Nanobody mutations against a Bacteroidota ester cyclase

The target was an ester cyclase from Bacteroidota, possibly one domain of the full protein: MEKEDNGVVKALTKQEINTIERFYAAWNLKKPEVLDEICMPDWKDIPLAPQQEDNPKGLQAIMKFLFELCPDIEIVIHEIFGSHERAAVRASMQFTHVNEIMGIAPTNKKVTVALHEFHYLKNGKLTHTWHLEDWFGLVMQSKQ

The starting nanobody, numbered sequentially rather than by an antibody scheme, was: EVQLVESGGGLVQAGGSLRLSCVASGITVEDSLLAWYRQPPGNERDWVATIFEKFTTYADSVKGRFTVSRDNAKNTLYLQMNSLEPEDTATYYCWDNRNRIWGQGTLVTVSS

Here is the predicted structure of the unmutated complex.
């Protein structure tokens, strides 16, 4: 985080917000190749899934897999906030649970899984994404 | 017309191994999300394993013992089953996600 002369932390820029919005639009438009434009080549997705390559191509492959498992997957952004080069996103994934996902048997219901992510950026491109998905919430929904 | 034909089932003693095959037509296994399911006698069909491109995923009950793979030249999906247990006794089905088509199934019986 760059320190301001007067102690005021810089806000997220419009470019940074656009980069973050495009990250989620890549899911909704089914265009994983957008990651090549908005991520640094050595961008880190934290944590990595088993067999995920540690680069943007790694997440692109995961996205293609999820598009096959859940063709109607959408990500809804609820809030983006942060400061210069550091953003938090509160979002959710919505999909019809028609296939096994994360070891959870299909419920055939429309489900919502909370998605909480932190992004670091440099020069308007993503350098790191820490992510948590509420898969336990999906397990609890499958019991109802 | 999409068709999936399983084979390789049989009787095996606990601790043994079997390799199941699923020959596909009407789809290209290289480009498909494919899965193995099993139906134990008198029970519901349970998910076993999925393959798509380089990704493989497994039910917890079979991790480390079962391996899903494919031979793109033969358009065939495989399930290598090692360290078999009596609880693995089931009819095994291969499944094509896009067309939602099942094969006829192949019976695996694991004796004590």

All structures and binding effects described here were predicted by computation, and none was measured.

Design 1. The first mutations examined were K54Y and N97V. In the binder's CDR2, K54 had formed a salt bridge with target E53, while N97 in CDR3 had hydrogen-bonded to target N99 and the backbone of target E68. Predicted binding was greatly diminished, so the starting sequence remained the working design. The variant could not be placed reliably on the target. Tyrosine lacks the charge and valine the polar side chain for those interactions, but either mutation could have been responsible.

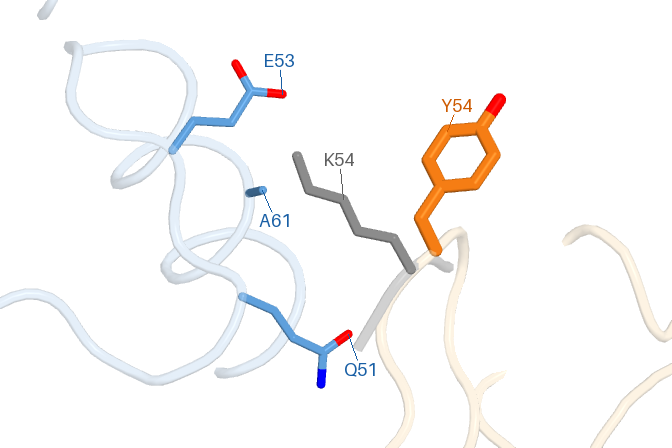
K54Y near target Q51, E53 and A61, with the old side chain in gray, the new one in orange and target residues in blue. Throughout, dashed lines are the polar contacts of just the one model drawn; only those that persist from model to model count as bonds in the text.

Design 2. D31E changed a CDR1 residue with no consistent target contact, and K54I replaced the lysine paired with target E53. Predicted affinity rose above that of the starting sequence, and this became the working design. E31 made no consistent contact either, and I54 only grazed target Q51. The salt bridge therefore seemed dispensable, although the contacts did not explain the gain or show which mutation supplied it.

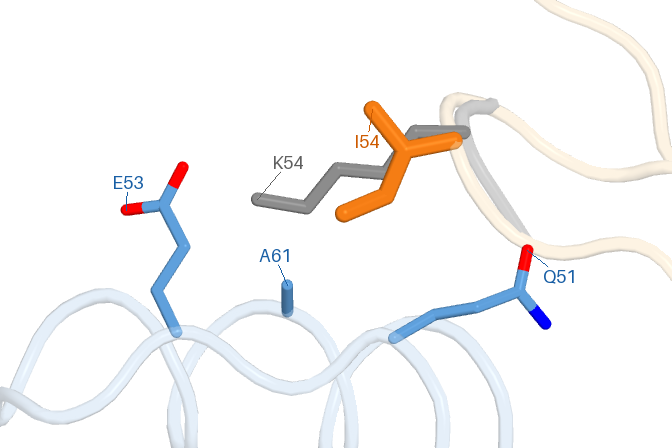
K54I with target Q51, E53 and A61.

Design 3. L33E was combined with F55L. L33 in CDR1 had rested against target F65, E68 and L69, and F55 in CDR2 against target Q51, A61, I62 and F65. The modelled grip loosened sharply, and both mutations were dropped. No dependable binding arrangement emerged. Glutamate may have been a poor match for greasy residues beside the negatively charged E68, while leucine offered less surface than the aromatic ring.

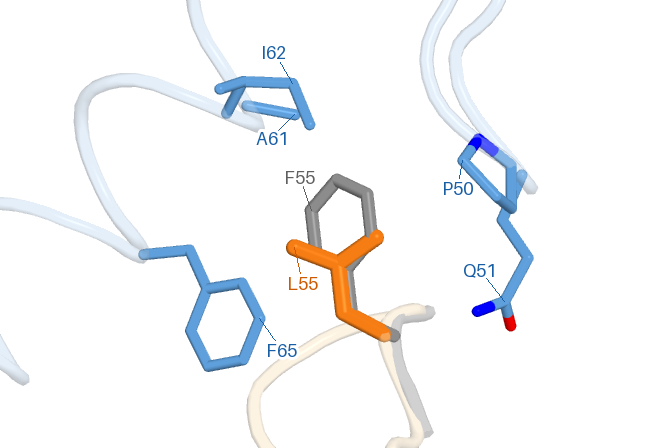
F55L, overlaid on the earlier design's pose, with target P50, Q51, A61, I62 and F65.

Design 4. T56L altered a CDR2 threonine whose backbone hydrogen-bonded to target Q51. Binding was predicted to be diminished, and T56 stayed. L56 kept the backbone bond, so the contacts did not account for the loss. One possibility was that a small polar side chain suited the neighboring glutamine better, since T56 had made an additional hydrogen bond to it in the starting model.

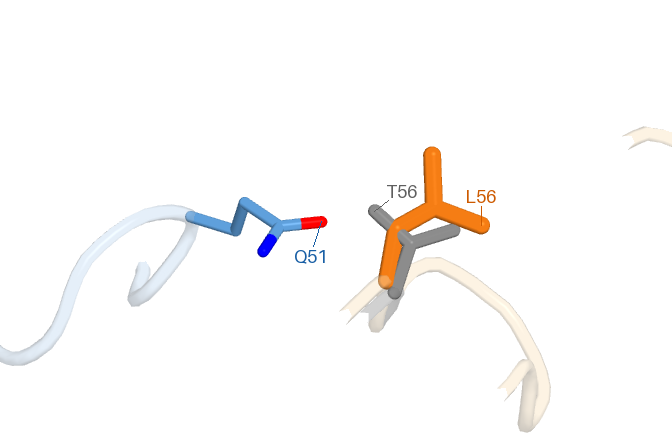
T56L beside target Q51.

Design 5. L33W and F55N changed the leucine lying against target F65, E68 and L69 and the phenylalanine covering target Q51, A61, I62 and F65. Computed affinity sank far below that of the working design, and neither was kept. The variant's position on the target was uncertain. Tryptophan may have crowded its site, and the small, polar asparagine may have left a hydrophobic patch uncovered, but the two effects could not be separated.

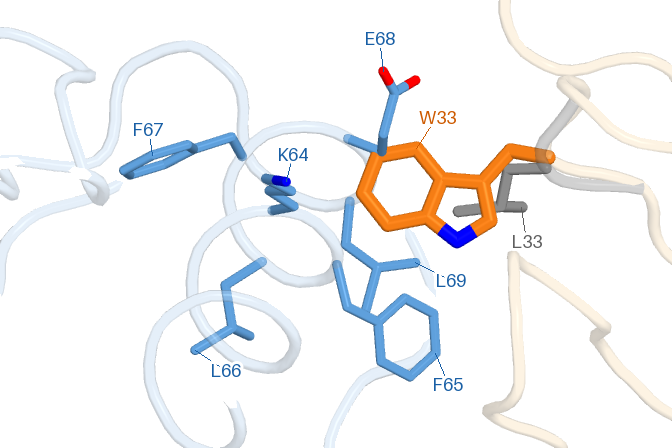
L33W, overlaid on the earlier design's pose, with target K64, F65, L66, F67, E68 and L69.

Design 6. L33Y was paired with T56I, at residues that had met target F65, E68 and L69 and, through the backbone, target Q51, respectively. The predicted grip slackened greatly, and the pair was discarded. No trustworthy model of the complex resulted. A ring may have been too bulky at position 33, though a hydrophobic residue at 56 had already been unfavorable by itself.

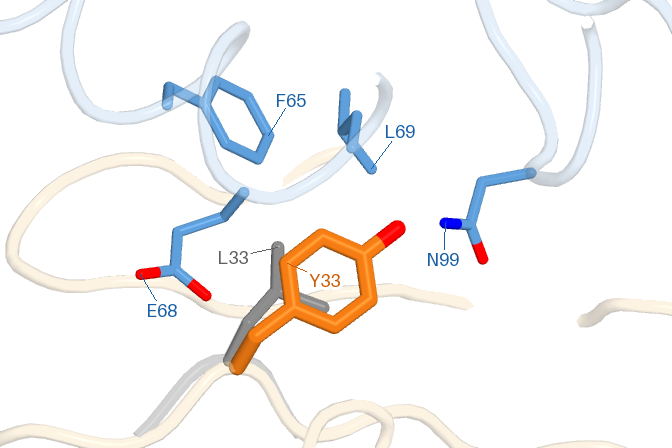
L33Y, overlaid on the earlier design's pose, with target F65, E68, L69 and N99.

Design 7. Here F55I was examined alone, replacing the ring that spanned target Q51, A61, I62 and F65. Predicted binding was greatly reduced, and F55 was retained. I55 still touched A61, I62 and F65 but no longer reached Q51. Hydrophobicity alone thus seemed insufficient. The site probably needed the breadth of phenylalanine, which leucine and asparagine also lacked.

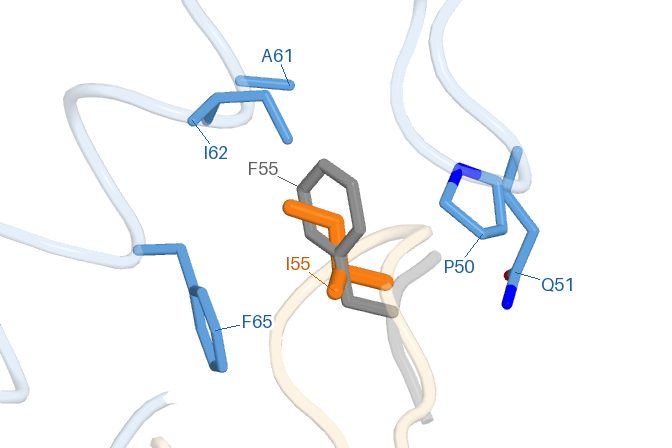
F55I with target P50, Q51, A61, I62 and F65.

Design 8. T50Y changed a CDR2 threonine that had touched only target F65. Predicted affinity climbed far above that of the working design, which this variant replaced. Y50 lay against target F65, L69 and E100 and hydrogen-bonded to the E100 backbone. Elsewhere, binder R100 gained a hydrogen bond to the backbone of target V98. Tyrosine probably filled space that threonine had left empty, its ring covering hydrophobic helix residues while its hydroxyl reached the adjacent loop.

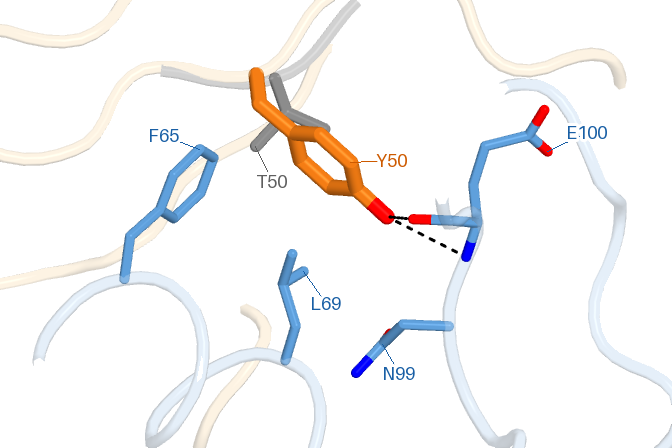
T50Y with target F65, L69, N99 and E100.

Design 9. N97M replaced the CDR3 asparagine that hydrogen-bonded to target N99 and the backbone of target E68. The computed grip weakened sharply, so N97 stayed. The variant had no well-defined placement. Methionine is longer and cannot reproduce an amide's hydrogen bonds, which suggested that this site preferred a compact polar residue.

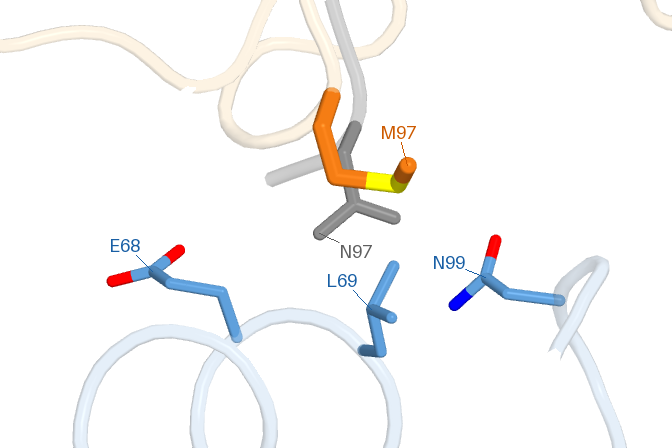
N97M with target E68, L69 and N99.

Design 10. The next mutation examined was F52Q, at a CDR2 ring that sat against target K64, F65 and E68. Predicted binding was much diminished, and the mutation was set aside. The complex could not be modelled with confidence. Although K64 and E68 are charged, their side chains have hydrocarbon stems. Together with F65, these probably suited a flat aromatic face better than a flexible, polar glutamine.

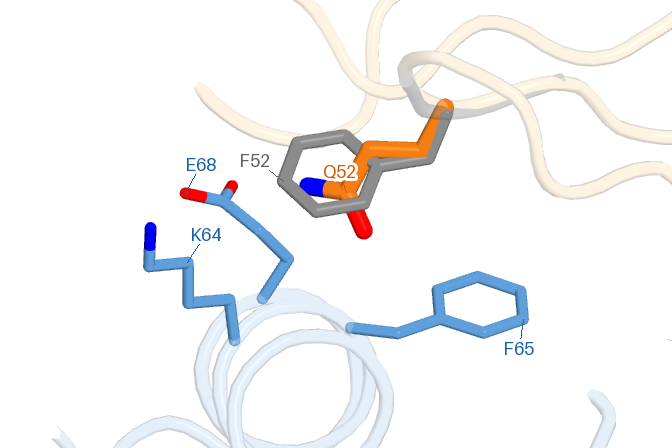
F52Q, overlaid on the earlier design's pose, with target K64, F65 and E68.

Design 11. Y50H came with R98V. Y50 had contacted target F65, L69 and E100, and R98 in CDR3 had formed a salt bridge with target E68. Modelled affinity fell far below that of the working design, and both were rejected. H50 kept only the L69 contact, V98 of the binder merely brushed target E68, and binder R100 lost its bond to the backbone of target V98. Histidine's shorter reach and the missing positive charge were both plausible causes.

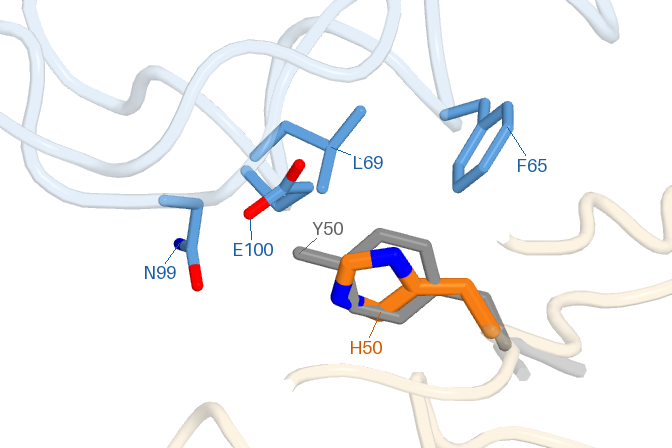
Y50H with target F65, L69, N99 and E100.

Design 12. L33P and N97S changed the leucine against target F65, E68 and L69 and the asparagine bonded to target E68 and N99. The predicted grip loosened greatly, leaving the working design unchanged. No reliable arrangement was found. Proline may have distorted the backbone and removed packing, while serine, though polar, may have been too short to stand in for asparagine.

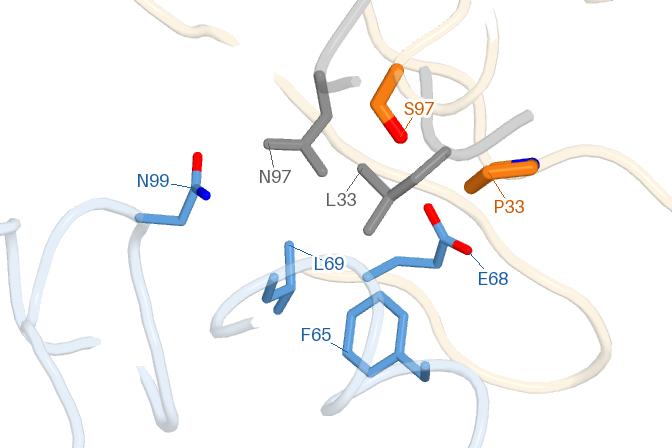
L33P and N97S with target F65, E68, L69 and N99.

Design 13. T57V and W95Q were examined together. T57 in CDR2 had rested on target F65, and W95 in CDR3 had only skimmed target N99. Predicted binding was enhanced, and both mutations entered the working design. V57 kept the F65 contact, while Q95 had no persistent partner. Binder R100 gained a hydrogen bond to target N99, and binder N97 lost its bond to the E68 backbone. Valine resembles threonine with a methyl in place of the hydroxyl, which may have suited F65, but neither mutation was tested alone.

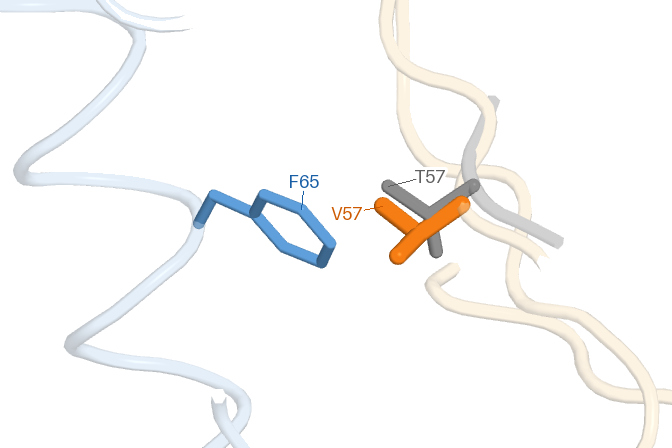
T57V beside target F65.

Design 14. L33V and F52L altered two residues that both touched target F65 and E68, with L33 also reaching target L69 and F52 target K64. Computed affinity dropped far below that of the working design, so neither was carried forward. The binding arrangement was unresolved. Both replacements were hydrophobic but smaller, so one or both may have left gaps against the helix.

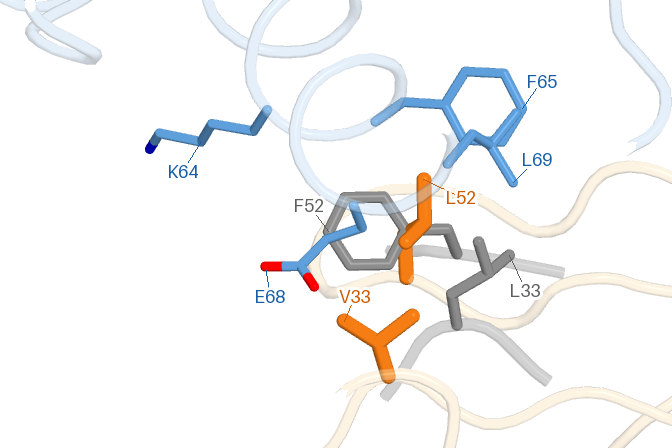
F52L and L33V with target K64, F65, E68 and L69.

Design 15. L33G removed the side chain lying against target F65, E68 and L69. Alongside it, R100E changed a CDR3 arginine that hydrogen-bonded to target N99 and the backbone of target V98. The modelled grip weakened greatly, and the pair was dropped. No convincing placement emerged. Glycine offers no side chain for packing, and glutamate cannot donate hydrogen bonds as arginine does, so either could have contributed.

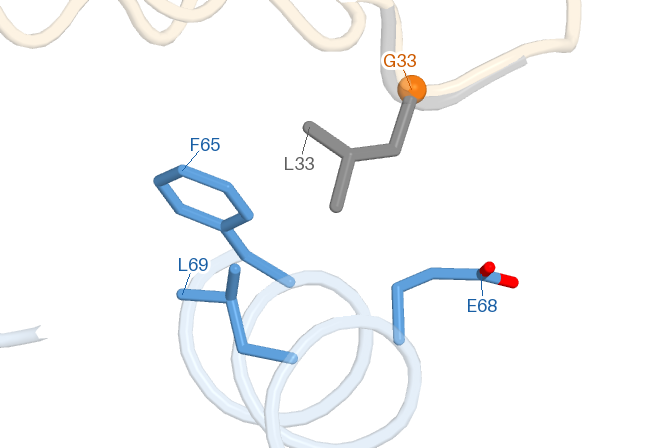
L33G, overlaid on the earlier design's pose, with target F65, E68 and L69.

Design 16. Here I54V and N97A were examined. I54 had lightly touched target Q51, and N97 had hydrogen-bonded to target N99. Predicted binding was diminished, and neither was adopted. V54 still grazed Q51, and A97 bonded to N99 through its backbone. Binder R100 lost its bond to N99 but packed against target V98, while binder R98 gained packing against target E68 and P71. Losing the asparagine side chain may have outweighed these additions, though I54V could have played a part.

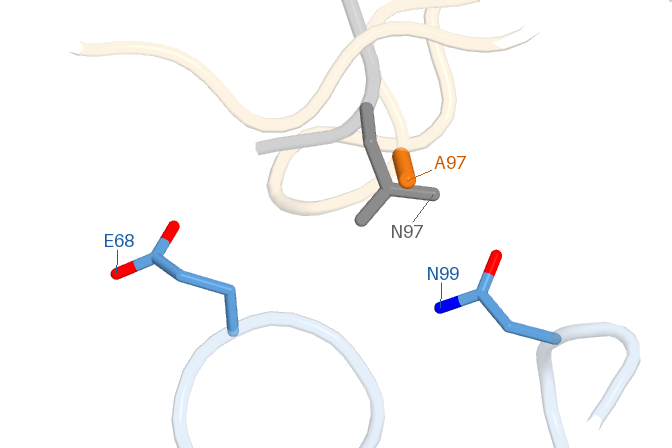
N97A with target E68 and N99.

The best overall was design 13, carrying D31E, T50Y, K54I, T57V and W95Q. It had a confidently modelled interface and was predicted to bind far better than the start. Its sequence was: EVQLVESGGGLVQAGGSLRLSCVASGITVEESLLAWYRQPPGNERDWVAYIFEIFTVYADSVKGRFTVSRDNAKNTLYLQMNSLEPEDTATYYCQDNRNRIWGQGTLVTVSS

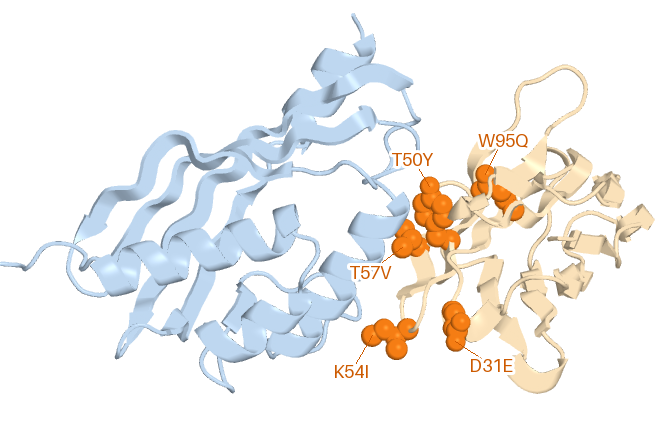
The whole final complex, with the target in pale blue, the binder in pale orange and side chains that differ from the start as orange spheres.

The predictions favored a binder that enclosed target F65 and its helical neighbors with closely fitted hydrophobic side chains, at L33, Y50, F52, F55 and V57. The clearest evidence, from single mutations, supported phenylalanine at 52 and 55 and a tyrosine at 50 long enough to reach the backbone of target E100, a residue that framework W47 also touched. Leucine appeared to suit position 33, although every alternative came with a second mutation.

Around this core, the predictions favored polar partners: T56 for target Q51, N97 for target N99, a positive R98 for target E68, and a hydrogen-bond donor, R100, for target V98 and N99. The two arginines were changed only in combinations, so their importance was less certain, and the salt bridge from position 54 appeared unnecessary. The models argued against shrinking the aromatic residues, putting larger, smaller or charged side chains at 33, and exchanging T56 or N97 for hydrophobic ones.